Q: What is the target?

A: It is the regulator of nucleoside diphosphate kinase from Sphingobacteriaceae, or possibly one domain of it.

Q: Here is the target sequence: MNHLENQVVLSEEDFDLLTKYVKPTDNKENEMSLAYELGRATVLKKLDVPKDRVRIDARIKIQDVDSTLITALTLVAPENANIKEQKISVITPIGSALIGFKKGDRVEWKMPSGIKRYVILEVD

And here is the starting design, a 78-residue minibinder: MSPEEIVRKAREVKRKVRRLVREGKREELRKASGEVDMLVLQLYQVVQQEKDEKEKRKYRRIFKEYMKFARKLGKILQ

Backbone model:
Amino acid sequence: MNHLENQVVLSEEDFDLLTKYVKPTDNKENEMSLAYELGRATVLKKLDVPKDRVRIDARIKIQDVDSTLITALTLVAPENANIKEQKISVITPIGSALIGFKKGDRVEWKMPSGIKRYVILEVD
Amino acid sequence: MSPEEIVRKAREVKRKVRRLVREGKREELRKASGEVDMLVLQLYQVVQQEKDEKEKRKYRRIFKEYMKFARKLGKILQ
């Protein structure tokens, strides 16, 4: 589950792209879903989105709180995913956990091996 | 990494996890679970990007194998 105290902020472009794959909802039955995050997101013009917000095409560093493992990745539109370049589709579980959050945020998301907690260390 | 390199790495991590389970090294096992999760995500992308239906079925089977492995590891770490 994303920590609900964290604000989700997206550009209009990112919001429109994500809604092609997932319909926004305000239904709290699955608060750990991209649909729920889209439903509660603050949507701004691209120039008004703070630079420390995770966006499509951002290079980011995250740290797994429990394992301390640090991972660098780039979130991209699904059609631009590229394993060799560490470009991860934004609609995967890890992409959904991160999109619209900011440097310093603590996030939770359901991963294959269980619920994981991450800290966003860097957003470029 | 090519799809074949991802499969090779997945096999290596699986062997490491099995060793860590036998040795009771729980903290190192937690780190390995993060590696397994990332490999499962990479395998998912391999399946989605593969256009040849025979290869796609092969990678889908491998993906399902490692998804099950990740869930089992999660239960051990609970």

Where does it sit?

A: Mainly through helix 2, it lies across the target's nonpolar I88, P93 and I94 and reaches two target loops, one carrying I83 and the other P112 and S113. Helix 3 also meets P112. All structures and binding effects here are computed, not measured.

Q: Call the best design so far the reference. What do the swaps S2N and R71K do to the starting design?

A: The pair is computed to be favorable and becomes the reference. Binder position 2, in a loop, gives up a faint contact with target K84, while 71, on helix 3, grazes target P112 before and after. These contacts do not explain the gain.

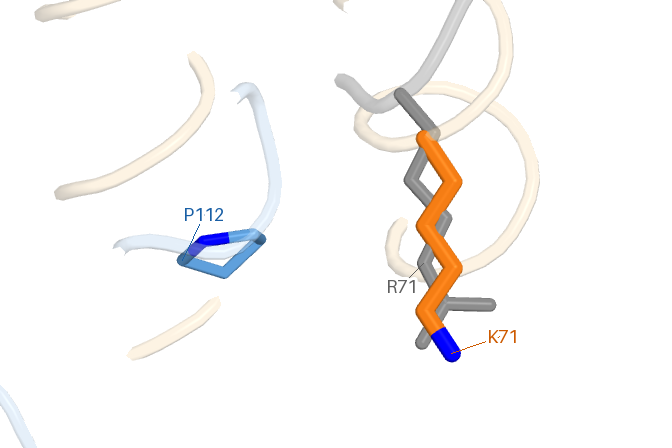
R71K beside target P112, with the old side chain gray, the new one orange and the target's residues blue. Throughout, dashed lines are the polar contacts of just the one model drawn; a bond that most other predictions lack is treated as absent in the text.

Q: What about D37L, on helix 2?

A: The modelled interaction gets weaker. D37 rests against target M111, P112 and S113, hydrogen bonding to both the side chain and backbone of S113. Leucine's side chain cannot make those bonds, which may be why the mutant has no reliable placement.

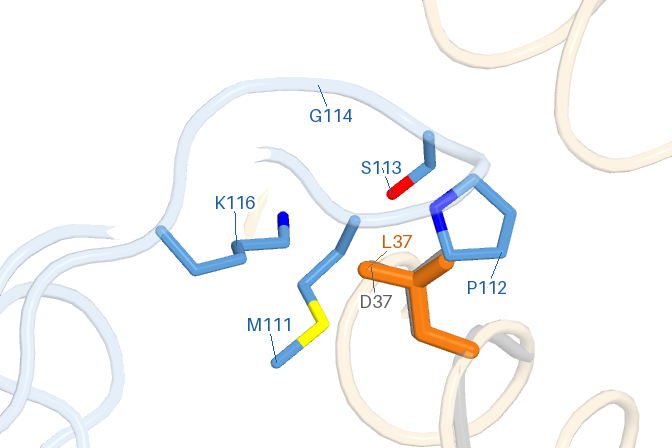
D37L, laid onto the earlier pose, near target M111, P112 and S113.

Q: And S33A, one turn earlier?

A: It is computed to be unfavorable. Alanine lacks the hydroxyl that hydrogen bonds to target K116, and the pose becomes uncertain, suggesting that this small polar contact helps position the helix.

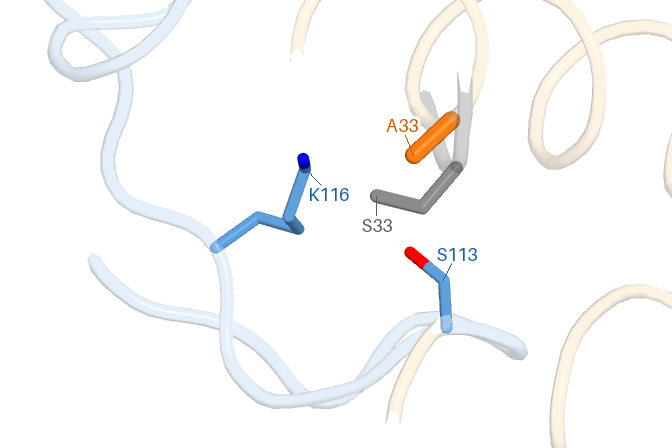
S33A with target S113 and K116.

Q: How do D37N and Q45M fare together?

A: They weaken the modelled interaction, leaving no dependable pose. Asparagine keeps the shape of D37 but drops its charge. Q45, also on helix 2, touches target I83 and I88 and hydrogen bonds to the backbone of target K87 and S89, using an amide that methionine lacks. Either swap could be responsible.

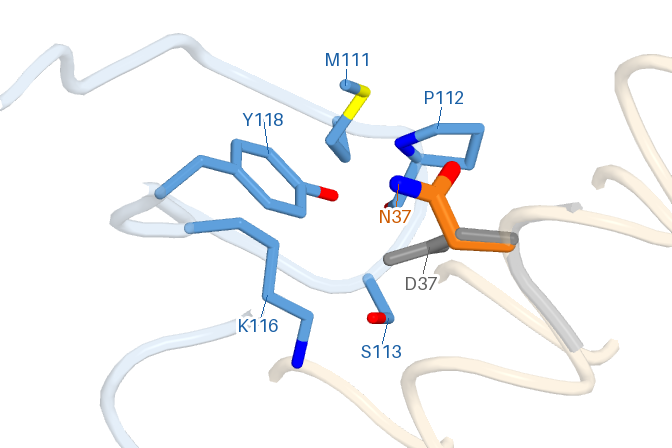
D37N, overlaid on the earlier pose, near target S113 and K116.

Q: Suppose G34Q on helix 2 comes with A70Y on helix 3.

A: That mutant is computed to be strongly unfavorable and cannot be placed with confidence. In the reference, G34 skims target K116 and A70 nestles against target P112 and S113. Both swaps add bulk near the target, so crowding is plausible at either spot.

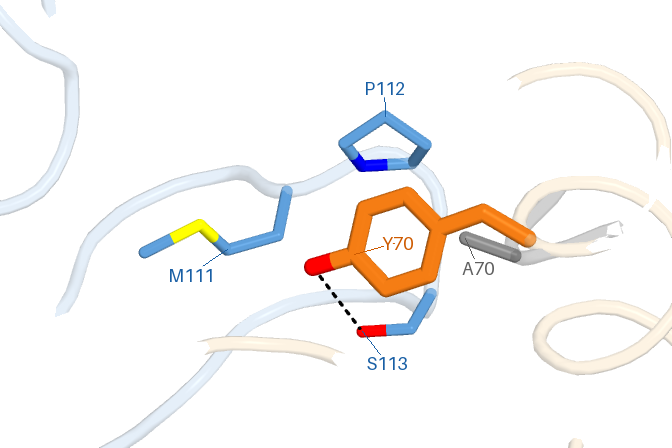
A70Y beside target M111, P112 and S113.

Q: What happens with G34A and L41D?

A: The modelled interaction gets much weaker, and the pose is unresolved. L41, midway along helix 2, leans on target I94, and burying a carboxylate against that hydrocarbon would probably be costly. The added methyl at 34 may also contribute.

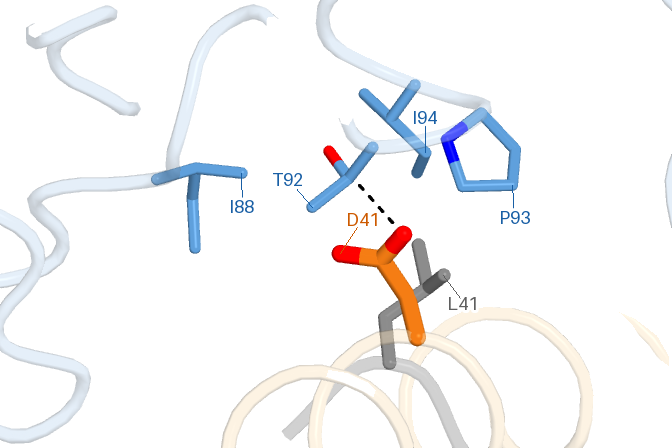
L41D among target I88, T92, P93 and I94.

Q: And K71W alone?

A: This swap is computed to be unfavorable. K71 only brushes target P112, so lost contact hardly explains the mutant's doubtful placement. A rigid indole may fit poorly where a flexible chain can bend away.

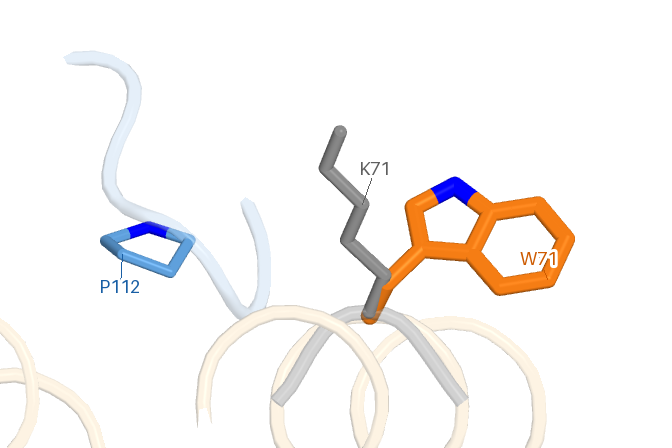
K71W next to target P112.

Q: What about A70V with K71Q?

A: The modelled interaction is far weaker, with no trustworthy pose. Branched valine may crowd target P112 and S113, and it suits a helix less well than alanine. However, the binder also loses a charge at 71, and the effects cannot be separated.

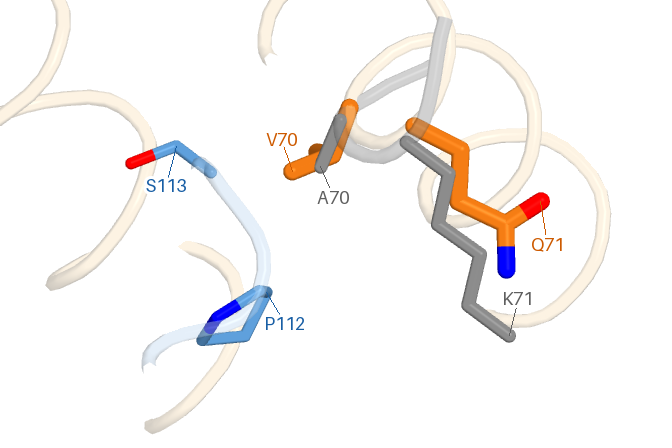
A70V and K71Q by target P112 and S113.

Q: How does Q45M do alongside G74E?

A: The combination is computed to be unfavorable, and its position on the target is unclear. Methionine again removes the amide that bonds to the target backbone. Glutamate adds size and charge on helix 3, where G74 just reaches target S113. Neither effect is isolated.

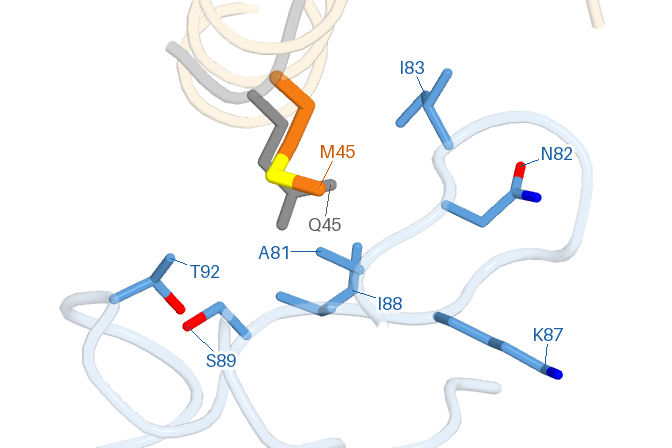
Q45M near target I83, K87, I88 and S89.

Q: Take Q42L and Q49E, both on helix 2.

A: The modelled interaction gets stronger, and both swaps join the reference. L42 lies against target I83, as Q42 does. Position 49 trades a hydrogen bond to the backbone of target A81 for backbone bonds and packing with target N82 and I83. Elsewhere, binder D37 gains a salt bridge to target K116, while binder V46 loses touch with I83. Leucine suits a nonpolar neighbor and a carboxylate suits backbone NH groups, so either could help.

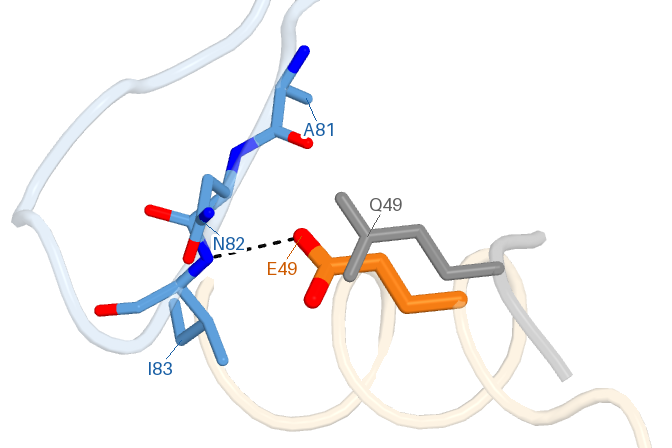
Q49E with target A81, N82 and I83.

Q: What does G74F do?

A: It is computed to be highly unfavorable. Glycine's glancing contact with target S113 gives way to an uncertain pose. There is probably too little room for a ring between helix 3 and that loop.

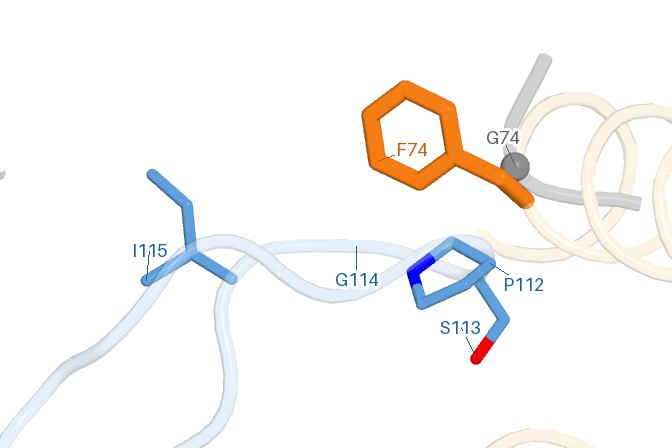
G74F beside target P112, S113 and G114.

Q: And Q45L with K71R?

A: Together they make the modelled interaction much weaker. In this reference Q45 contacts target I83, and leucine reaches target I88 too. R71 grazes target P112 just as lysine does. A backbone hydrogen bond between binder S33 and target S113 disappears, hinting at a shift, though the contacts do not fully explain so large a drop.

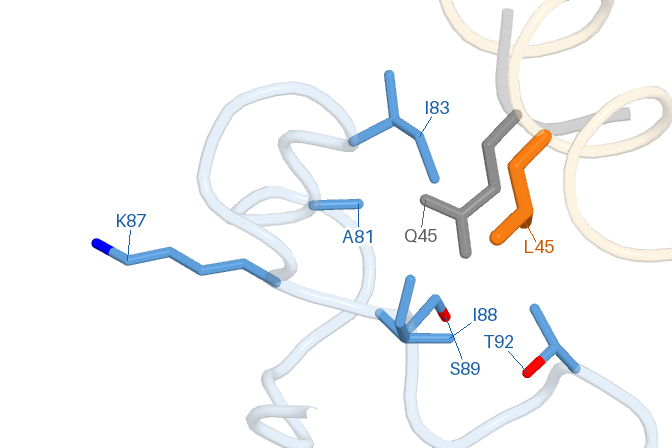
Q45L near target I83, I88 and S89.

Q: How about E35D and L41R?

A: This mutant is computed to be very unfavorable and finds no convincing pose. E35, on helix 2, touches target L69, which the shorter aspartate might miss. L41 now sits against target I88, T92 and I94, a largely nonpolar patch likely to resist arginine. That echoes L41D, though neither charge is tested alone.

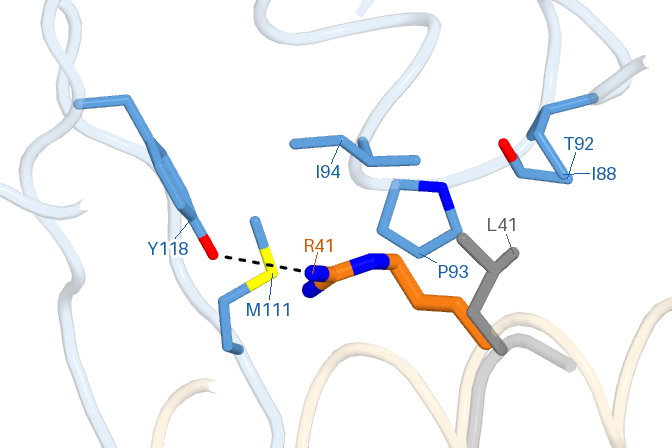
L41R among target I88, T92 and I94.

Q: What comes of Q45E with M67F?

A: The modelled interaction weakens. Binder residue 45 moves its contact from target I83 to T92, while 67, on helix 3, stays on target P112. The backbone bond between binder S33 and target S113 is again lost. Glutamate cannot donate hydrogen bonds as glutamine can, but the stiffer phenylalanine could matter too.

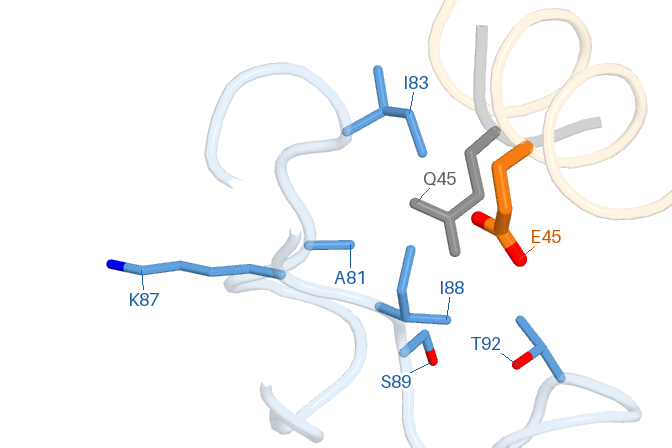
Q45E near target I83 and T92.

Q: And L41V?

A: It is computed to be favorable and is carried forward. Valine keeps contact with target T92 and I94 but lets go of I88, and binder Y44 now meets T92. A shorter side chain that is still nonpolar may let the helix settle more comfortably.

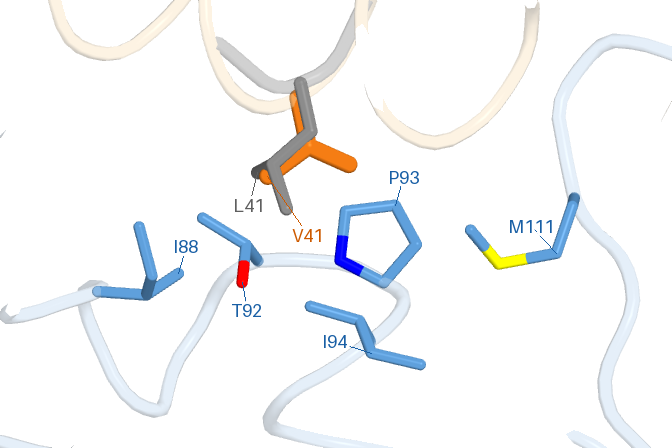
L41V with target I88, T92 and I94.

Q: What does Y44E do on that background?

A: The modelled interaction grows stronger, making this mutant the reference. Unlike the tyrosine against target T92, glutamate has no lasting partner on the target, and binder V41 loses its contact with target I94. The contacts leave this gain unexplained.

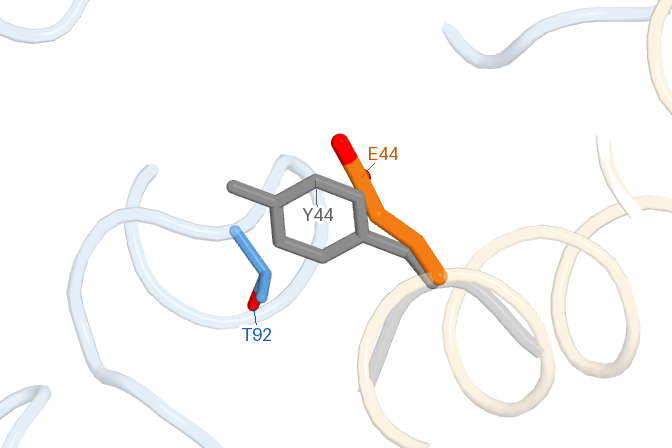
Y44E beside target T92.

Q: What about S33Y with E49F?

A: The pair is computed to be sharply unfavorable, and the binder's placement is in doubt. Large rings replace the serine that bonds to target K116 and the glutamate that bonds to the backbone of target N82 and I83. Either end of the interface could be disrupted.

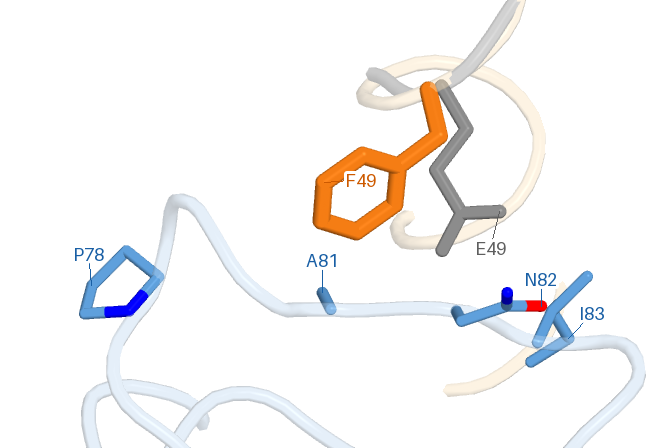
E49F, laid onto the earlier pose, near target A81, N82 and I83.

Q: And D37N with E49M?

A: The modelled interaction gets far weaker, and the binder adopts a different pose. N37 leaves target M111, P112, S113 and K116 to touch target I70 and bond to its backbone. M49 leaves target N82 and I83 for P93. One or both carboxylates probably help keep helix 2 in register.

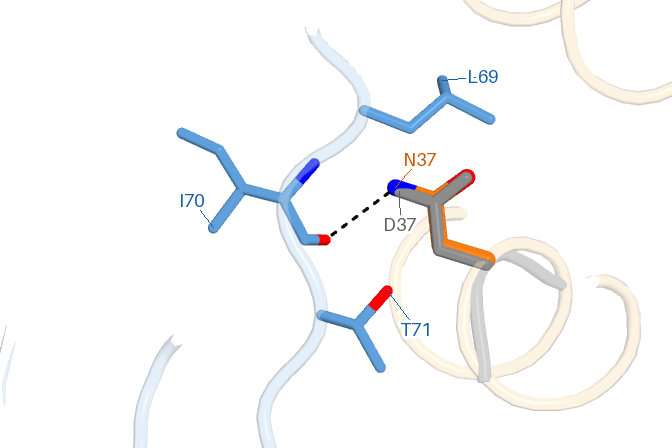
D37N, with the old binder laid onto the new pose, near target L69, I70 and T71.

Q: Which design comes out best overall?

A: The one carrying S2N, L41V, Q42L, Y44E, Q49E and R71K. Its modelled interaction is far stronger than the starting design's, and its interface is confidently predicted.

Its sequence is: MNPEEIVRKAREVKRKVRRLVREGKREELRKASGEVDMLVVLLEQVVQEEKDEKEKRKYRRIFKEYMKFAKKLGKILQ

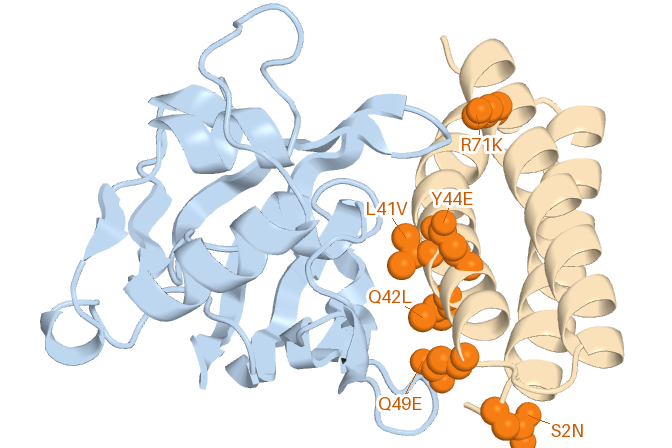
The whole final complex, with the target pale blue, the binder pale orange and the side chains that differ from the start as orange spheres.

Q: So what does this target want from a binder?

A: The predictions favor a helix with polar anchors flanking a nonpolar middle. At one end, binder S33 and D37 bond to target K116, with D37 also holding S113. At the other, binder Q45 and E49 bond to the target backbone, at K87 and S89 and at N82 and I83 respectively. Between them, binder M38, V40, V41 and L42 cover target I94, P112, T92 and I83, with valine preferred to leucine at 41. Binder position 44 does better as glutamate than as tyrosine, despite making no steady contact.

On helix 3, the predictions favor keeping M67 and a small A70 against target P112, with glycine at 74. They argue against large rings at 71 or 74 and against removing the hydrogen bonding groups at 33 or 37. Charge at 41, bulk at 34 or 70, replacing Q45 and a nonpolar residue at 49 also look unfavorable, though that evidence comes only from paired swaps.